Designing a nanobody against a Natrialbaceae DUF7344 protein

The surface this nanobody covers on its target, a DUF7344 domain-containing protein from Natrialbaceae, is made of several loops, the neighboring strands and part of a helix. It mixes acidic side chains with polar and hydrophobic ones.

Target sequence: MVFRCIWDMLDEIMAALANGHRRQLLVALLEHNPQEAVQTPEGVRVDGEQLANLQVEMYHNHLPRLEEAGFITWDREQHVVERGPQFEQIKPVLEVFEENANELPVDWP

Starting nanobody: QLQLVESGGGLVQAGGSMRLSCAASRNLDDYSMGWHRQAPGKQRELVAKILDDRTLYADSVKGRFTISRDNTKNTVYLQMNSLKVEDTAVYYCAATLLYTLETYWGQGTQVTVSS

Co-folded model of the target and the binder:
């Protein structure tokens, strides 16, 4: 029971980290809770097509996946995500990566 | 297009209170309204949001800040109590369309909390 639950959670954690958009959101939640569900860099103009494409990817793929794993809670009406009930399980992994960011590929998070 | 104008910022001592206002140029029924802030050298961060009667707050401000709205005046407020030096930032009013995530920003108002 306990050993199998830990194994399942690690697989969920690694699956969550296997995408740049999910990593960026999870690291942002580590630093500040809550977060906008879809973020654009401040001072960078994003045209409507680019924003719509990002929204589609986040809303139809990334946010549902993170919510199902329990890493976030998602308010669809207000476009906000919060740390979910399983965030405490992924948090130590995120902290290890953040503490060692200078040793990671340049595209981390 | 929707225009947002913040007011009410300034200098305040730690432990003090301040109320920000955000006046909108038109009706806000289709918008989630919020306050964000940006401290020097940091990313802009969400402080509070309101849609109808539902409110959300950043962990760093829960229990100290209150967001509210007056639909008859097309105005959103942020009441900030028990202010800390780390609350020092430019505060921005934001309106986000419920259906498209398009966000309209005010010009910002400086809040400076001195110890």
């Amino acid at each position: 029971m306990v050993f199998r639950c830990i194994w399942d959670m690690l697989d969920e954690i690694m699956a969550a980290l296997a995408n740049g958009h999910r990593r960026q959101l999870l690291v942002a939640l580590l630093e500040h809770n809550p977060q906008e569900a879809v973020q654009t860099p401040e001072g960078v103009r994003v045209d409507g097509e680019q924003l719509a494409n990002l929204q589609v990817e986040m809303y139809h793929n990334h946010l549902p996946r993170l919510e199902e794993a329990g890493f976030i809670t998602w308010d669809r009406e207000q476009h906000v995500v919060e740390r979910g009930p399983q965030f405490e399980q992924i948090k130590p992994v995120l902290e290890v990566f953040e503490e060692n960011a200078n040793e990671l590929p340049v595209d981390w998070p | 297009q929707l225009q947002l104008v913040e007011s009410g910022g300034g200098l305040v001592q730690a432990g003090g209170s301040m109320r920000l206002s955000c006046a909108a140029s038109r009706n806000l029924d289709d918008y989630s309204m919020g306050w964000h802030r940006q401290a020097p050298g940091k990313q802009r961060e969400l402080v509070a949001k309101i849609l109808d009667d539902r409110t959300l707050y950043a962990d760093s401000v829960k229990g100290r800040f209150t967001i509210s709205r007056d639909n008859t005046k097309n105005t959103v407020y942020l009441q900030m109590n028990s202010l800390k030096v780390e609350d020092t930032a430019v505060y921005y009013c934001a309106a986000t369309l419920l259906y498209t995530l398009e966000t309209y920003w005010g010009q910002g108002t400086q809040v400076t909390v001195s110890s």

All structures and binding outcomes here are computed predictions, and none comes from an assay. Numbering runs sequentially along each chain, without an antibody scheme.

At the start, the binder's framework meets target H32, N33, E36 and E42. CDR2 lies against the target stretch from D75 to V80, and CDR3 reaches target V38, Q55, Y59 and H79. Each round mutates the best design so far and is compared with it, and only improvements carry forward.

Round 1 is the R54K+L56W variant, a drop, predicted to bind far worse. Binder R54 normally forms salt bridges with target D75 and E77, while binder L56 rests on target Q78 and V80. The variant cannot be placed reliably, so crowding by tryptophan is only a guess.

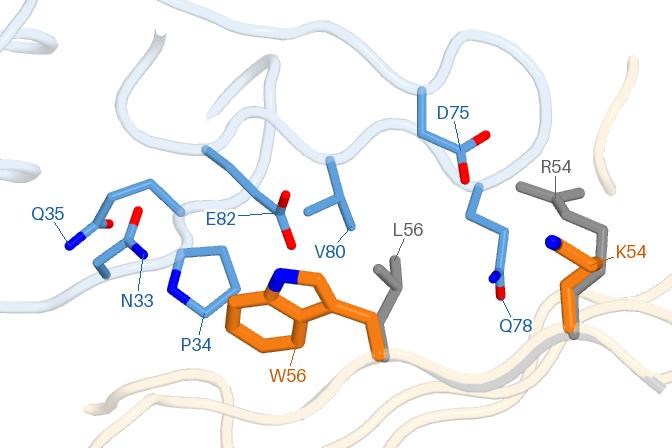
R54K+L56W laid onto the earlier pose near target D75, Q78 and V80, with old side chains gray, new ones orange and target residues blue. Throughout, dashed lines are the polar contacts of just the one model drawn; a bond that most other predictions lack is treated as absent in the text.

In round 2, the model estimates that L51Y+Y57F diminishes binding. Binder L51 lies against target E77 and Q78, whereas tyrosine keeps only Q78. Binder position 57 just grazes target P34 either way, and binder L101 loses target V38. The ring at 51 may fit less well than leucine.

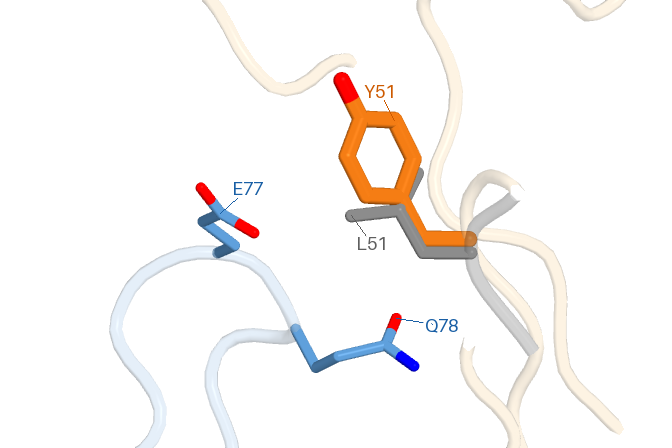
L51Y beside target E77 and Q78.

With L98K+Y99K in round 3, the predicted complex strengthens, and both mutations carry forward. Binder L98 only brushes target E77 and H79, but K98 makes a backbone hydrogen bond to H79. Binder position 99 goes from no steady contact to a light touch on that histidine. Added positive charge plausibly suits this acidic surface, though neither lysine is tested alone.

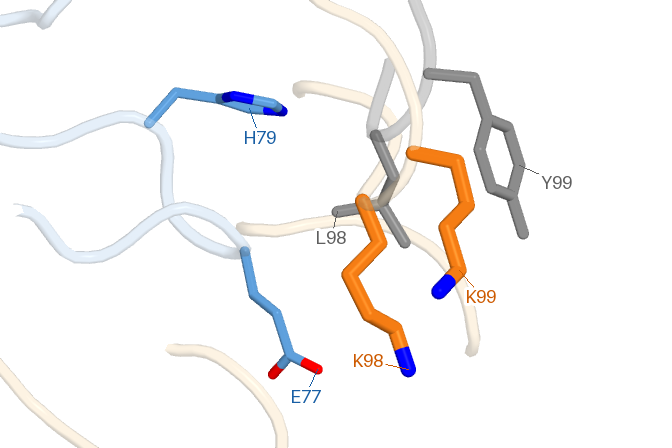
L98K+Y99K beside target E77 and H79.

Round 4, S32M+K49S, is out, with far weaker predicted binding. Binder S32 hydrogen bonds to target Q78. Binder K49 pairs with target E36, bonds to the backbone of target Q78, and leans on Q78 and V80. No dependable pose emerges for the variant, but serine has neither the reach nor the charge to do that lysine's job.

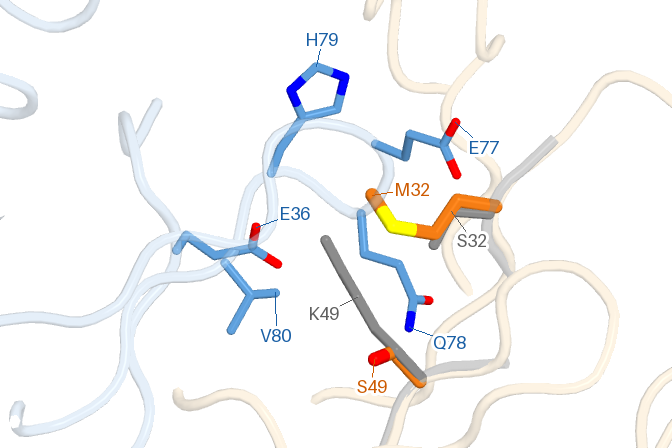
S32M+K49S laid onto the earlier pose near target E36, Q78 and V80.

For round 5, the model estimates that K49Y+I50S sharply reduces binding, and again the placement is uncertain. Tyrosine cannot form the salt bridge to target E36. Binder I50 hardly meets target Q78, so any harm from serine there may come through the nanobody's own packing.

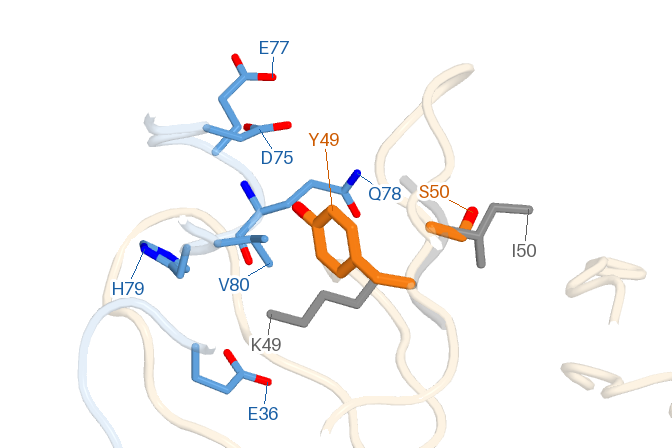
K49Y+I50S laid onto the earlier pose near target E36 and Q78.

Owing to K49H+L56F in round 6, the modelled complex weakens greatly, with no trustworthy pose to inspect. Histidine is shorter than lysine and mostly neutral, so probably a poor partner for target E36. Phenylalanine may also be too bulky where binder L56 meets target V80.

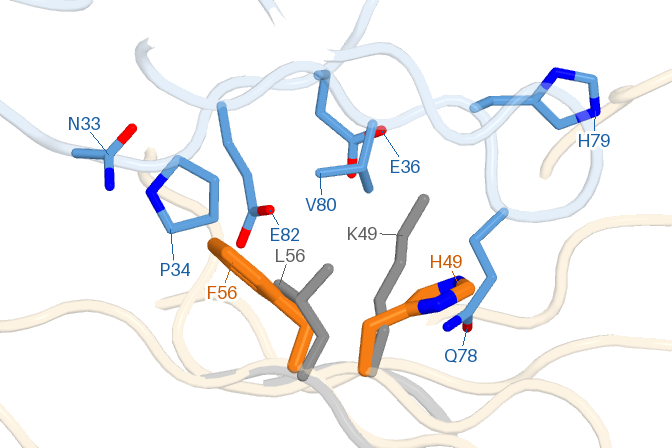
K49H+L56F laid onto the earlier pose near target P34, E36 and V80.

The M33P+L97S variant of round 7 is another drop, expected to bind worse. Binder position 33 has no steady target contact before or after, while position 97 loses its backbone hydrogen bond to target H79. The pose shifts: binder D52 engages target Q78, but binder S32 and K49 lose their hydrogen bonds to it. Proline's restricted backbone could contribute.

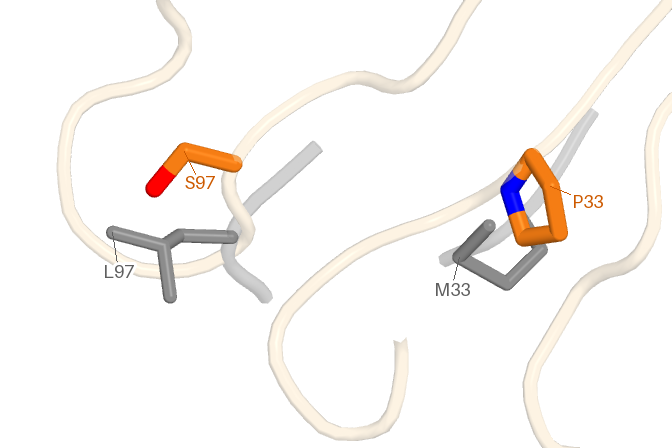
M33P+L97S, with no target residue close enough to draw.

In round 8, the model estimates that K98R+L101I boosts binding, so both stay. Binder R98 keeps the backbone bond to target H79 and adds a salt bridge to target E77. Binder I101 retains leucine's contacts with target V38, Q55, Y59 and H79, reaches target L51, and makes a backbone hydrogen bond to Q55. Binder K99 also bonds to Q55, and binder E102 meets target L51. Arginine's reach and isoleucine's branching may together seat CDR3 more snugly.

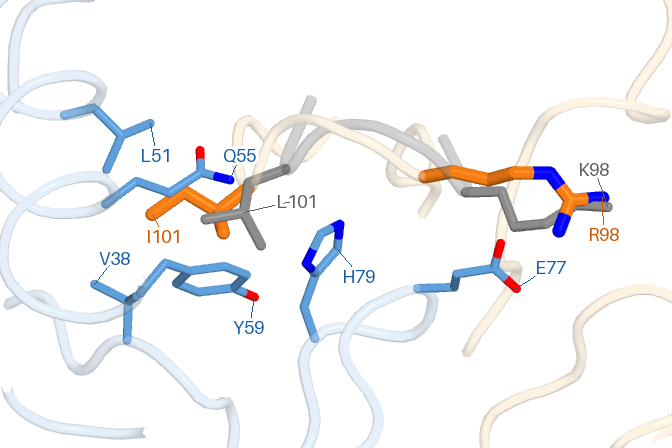
K98R+L101I among target V38, L51, Q55, Y59, E77 and H79.

With T96I+T100D in round 9, the predicted complex weakens. Both positions keep their contacts with target H79, but binder K99 and I101 lose their backbone bonds to target Q55, and I101 leaves target V38. The cost seems to lie in how the neighboring loop residues sit.

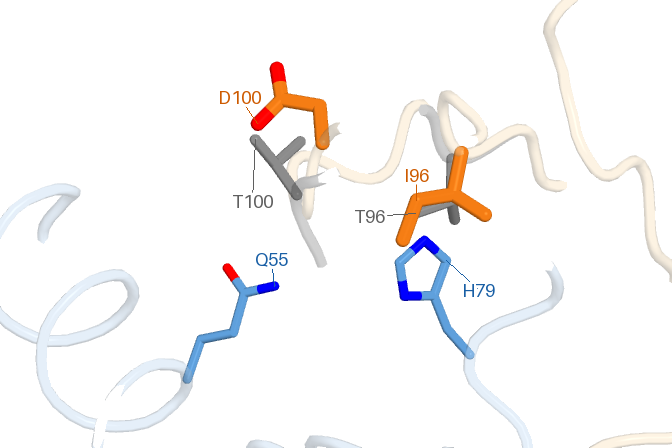
T96I+T100D beside target Q55 and H79.

Round 10 gives K49T+A58L+T100L, a drop with weaker computed binding. Binder T49 hydrogen bonds to target Q78 but lacks lysine's salt bridge to target E36. Binder L100 loses threonine's backbone bond to target H79, and position 58 stays peripheral. Either loss could matter.

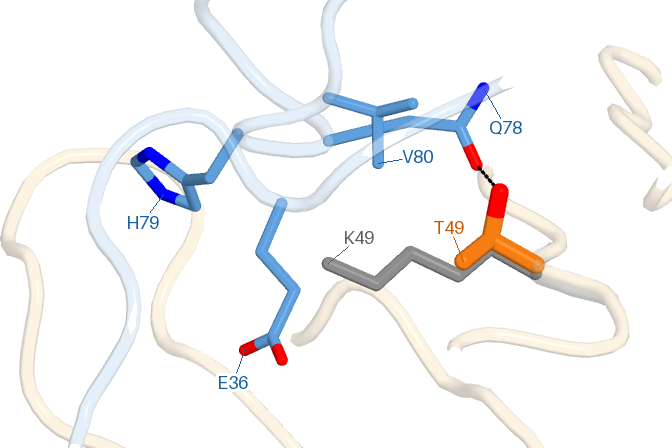
K49T near target E36, Q78 and V80.

For round 11, the model estimates that L97D+I101L lowers binding. Binder position 97 loses its backbone bond to target H79. Leucine at 101 still touches target Q55, Y59 and H79, but gives up target V38 and L51 and the bond to Q55. That fits a preference for isoleucine, although aspartate near an acidic surface may share the blame.

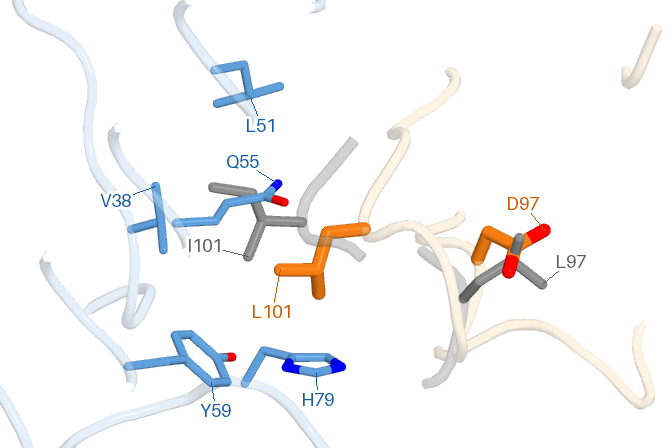
L97D+I101L with target V38, L51, Q55, Y59 and H79.

After R54K+I101V in round 12, the predicted complex holds about as before, and the best design so far stands. Binder V101 reproduces isoleucine's contacts, suggesting that branching close to the backbone suits this patch. Binder K54 keeps the salt bridge to target D75 and loses the one to E77, at no evident net cost.

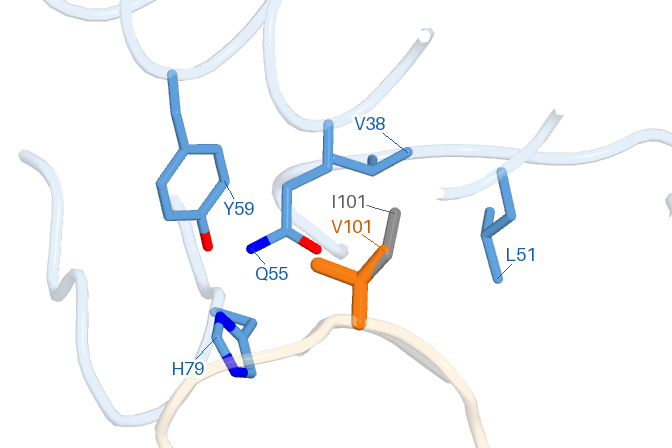
I101V among target V38, L51, Q55, Y59 and H79.

The I50T+L56V+L97T variant of round 13 is a keeper, predicted to bind better, and all three mutations carry forward. Binder position 50 goes from grazing target Q78 to a backbone hydrogen bond with it. Binder V56 touches target P34 and E82 as well as leucine's partner V80, and binder T97 preserves the backbone bond to target H79. Smaller side chains may let CDR2 settle closer, even though binder D52 now sits near the like charge of target E77.

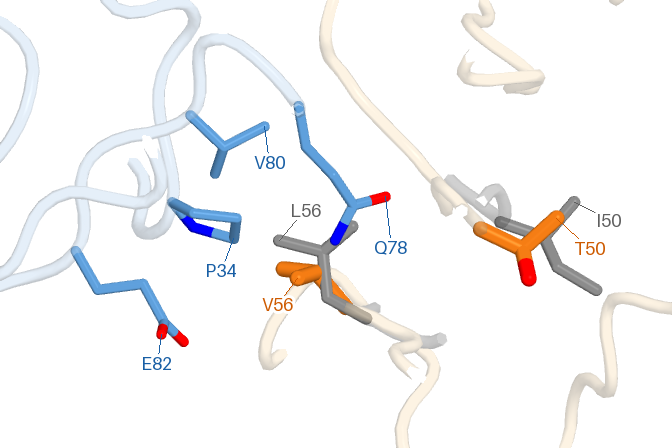
I50T+L56V beside target P34, Q78, V80 and E82.

In round 14, the model estimates that K49H+A58S+T97S diminishes binding. Binder H49 loses the salt bridge to target E36 and only skims target Q78, while positions 58 and 97 keep their contacts. Binder H36 also loses its hydrogen bond to target E36, and binder R44 its salt bridge to target E42. The missing lysine is the likeliest cause.

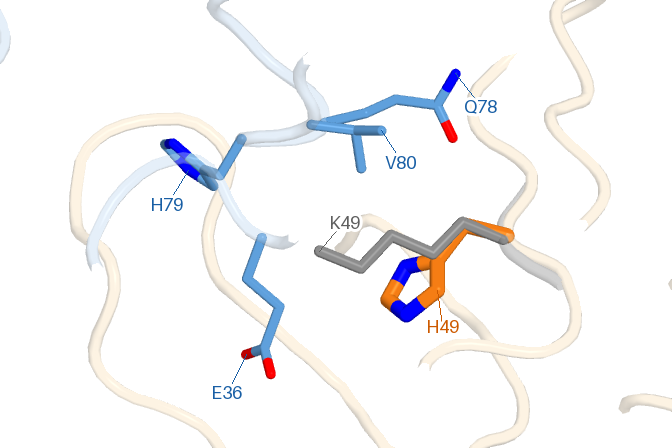
K49H near target E36, Q78 and V80.

Owing to S32H+T96S+K99H in round 15, the modelled complex weakens greatly. The histidine at binder position 32 stays against target Q78 and gains a bond to the target E77 backbone, but binder S96 no longer rests on target H79. Binder H99 keeps the backbone bond to target Q55. CDR2 loses contacts with target E77 and Q78, perhaps displaced by the larger residue at 32.

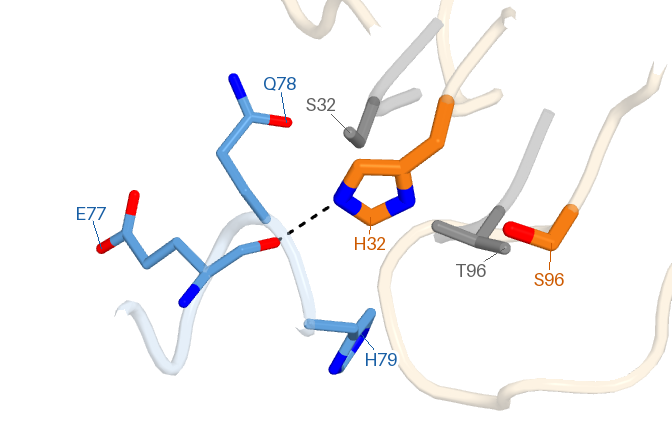
S32H+T96S beside target E77, Q78 and H79.

Round 16, T50V+L51V+R54K, is out, predicted to bind far worse. Binder positions 50 and 51 lose their backbone bonds to target Q78, and V51 no longer reaches target E77. Binder K54 trades the salt bridges with target D75 and E77 for a backbone bond to Q78. Individually conservative swaps appear to loosen CDR2 when combined.

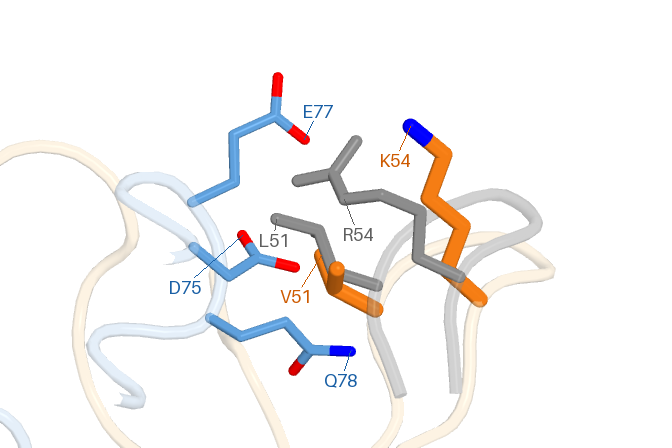
L51V+R54K beside target D75, E77 and Q78.

For round 17, the model estimates that R54K+T100Y reduces binding. Binder K54 merely brushes target D75 and Q78, without arginine's salt bridges, and binder Y100 loses the backbone bond to target H79. Since R54K is tolerated in round 12, the tyrosine or the changed surroundings may make the difference.

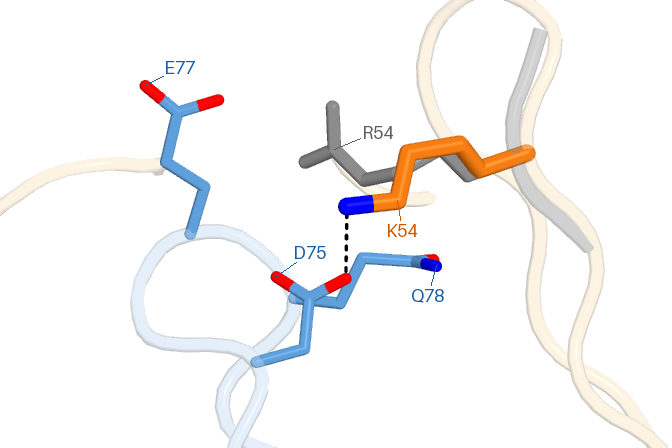
R54K beside target D75, E77 and Q78.

The best design overall comes from round 13. It carries I50T+L56V+L97T+L98R+Y99K+L101I and is predicted to bind far better than the start, with a confidently modelled interface.

Final nanobody: QLQLVESGGGLVQAGGSMRLSCAASRNLDDYSMGWHRQAPGKQRELVAKTLDDRTVYADSVKGRFTISRDNTKNTVYLQMNSLKVEDTAVYYCAATTRKTIETYWGQGTQVTVSS

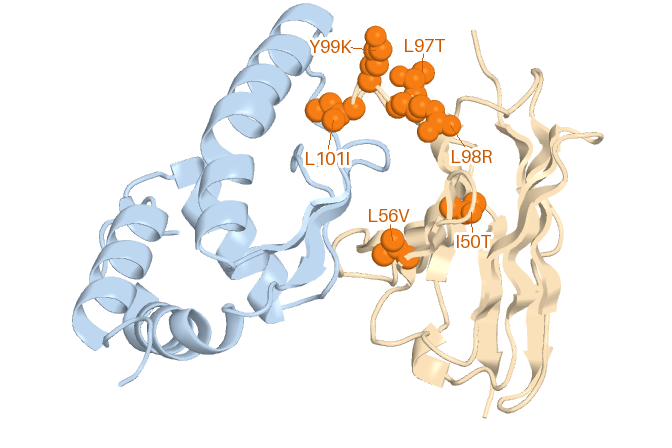
The whole final complex, with the target pale blue, the binder pale orange and side chains that differ from the start as orange spheres.

The predictions favor long, positive side chains facing the target's acids: binder R44 at target E42, binder K49 at target E36, binder R54 at target D75 and E77, and binder R98 at target E77. Every variant lacking K49 fares worse, although each has other mutations too. Arginine looks safer than lysine at 54. The binder's framework adds hydrogen bonds through H36, Q38, E45 and D59.

They also favor a close backbone fit, with binder T50 and L51 bonding to target Q78, binder T97, R98 and T100 to target H79, and binder K99 to target Q55. Compact, branched side chains go with that fit: valine at binder position 56, threonine at 50, 96, 97 and 100, and isoleucine or valine at 101 against the target helix. As far as combined mutations can show, the things to avoid are aromatic rings at binder positions 51 and 56, larger residues at 32 and 100, and aspartate at 97 or 100.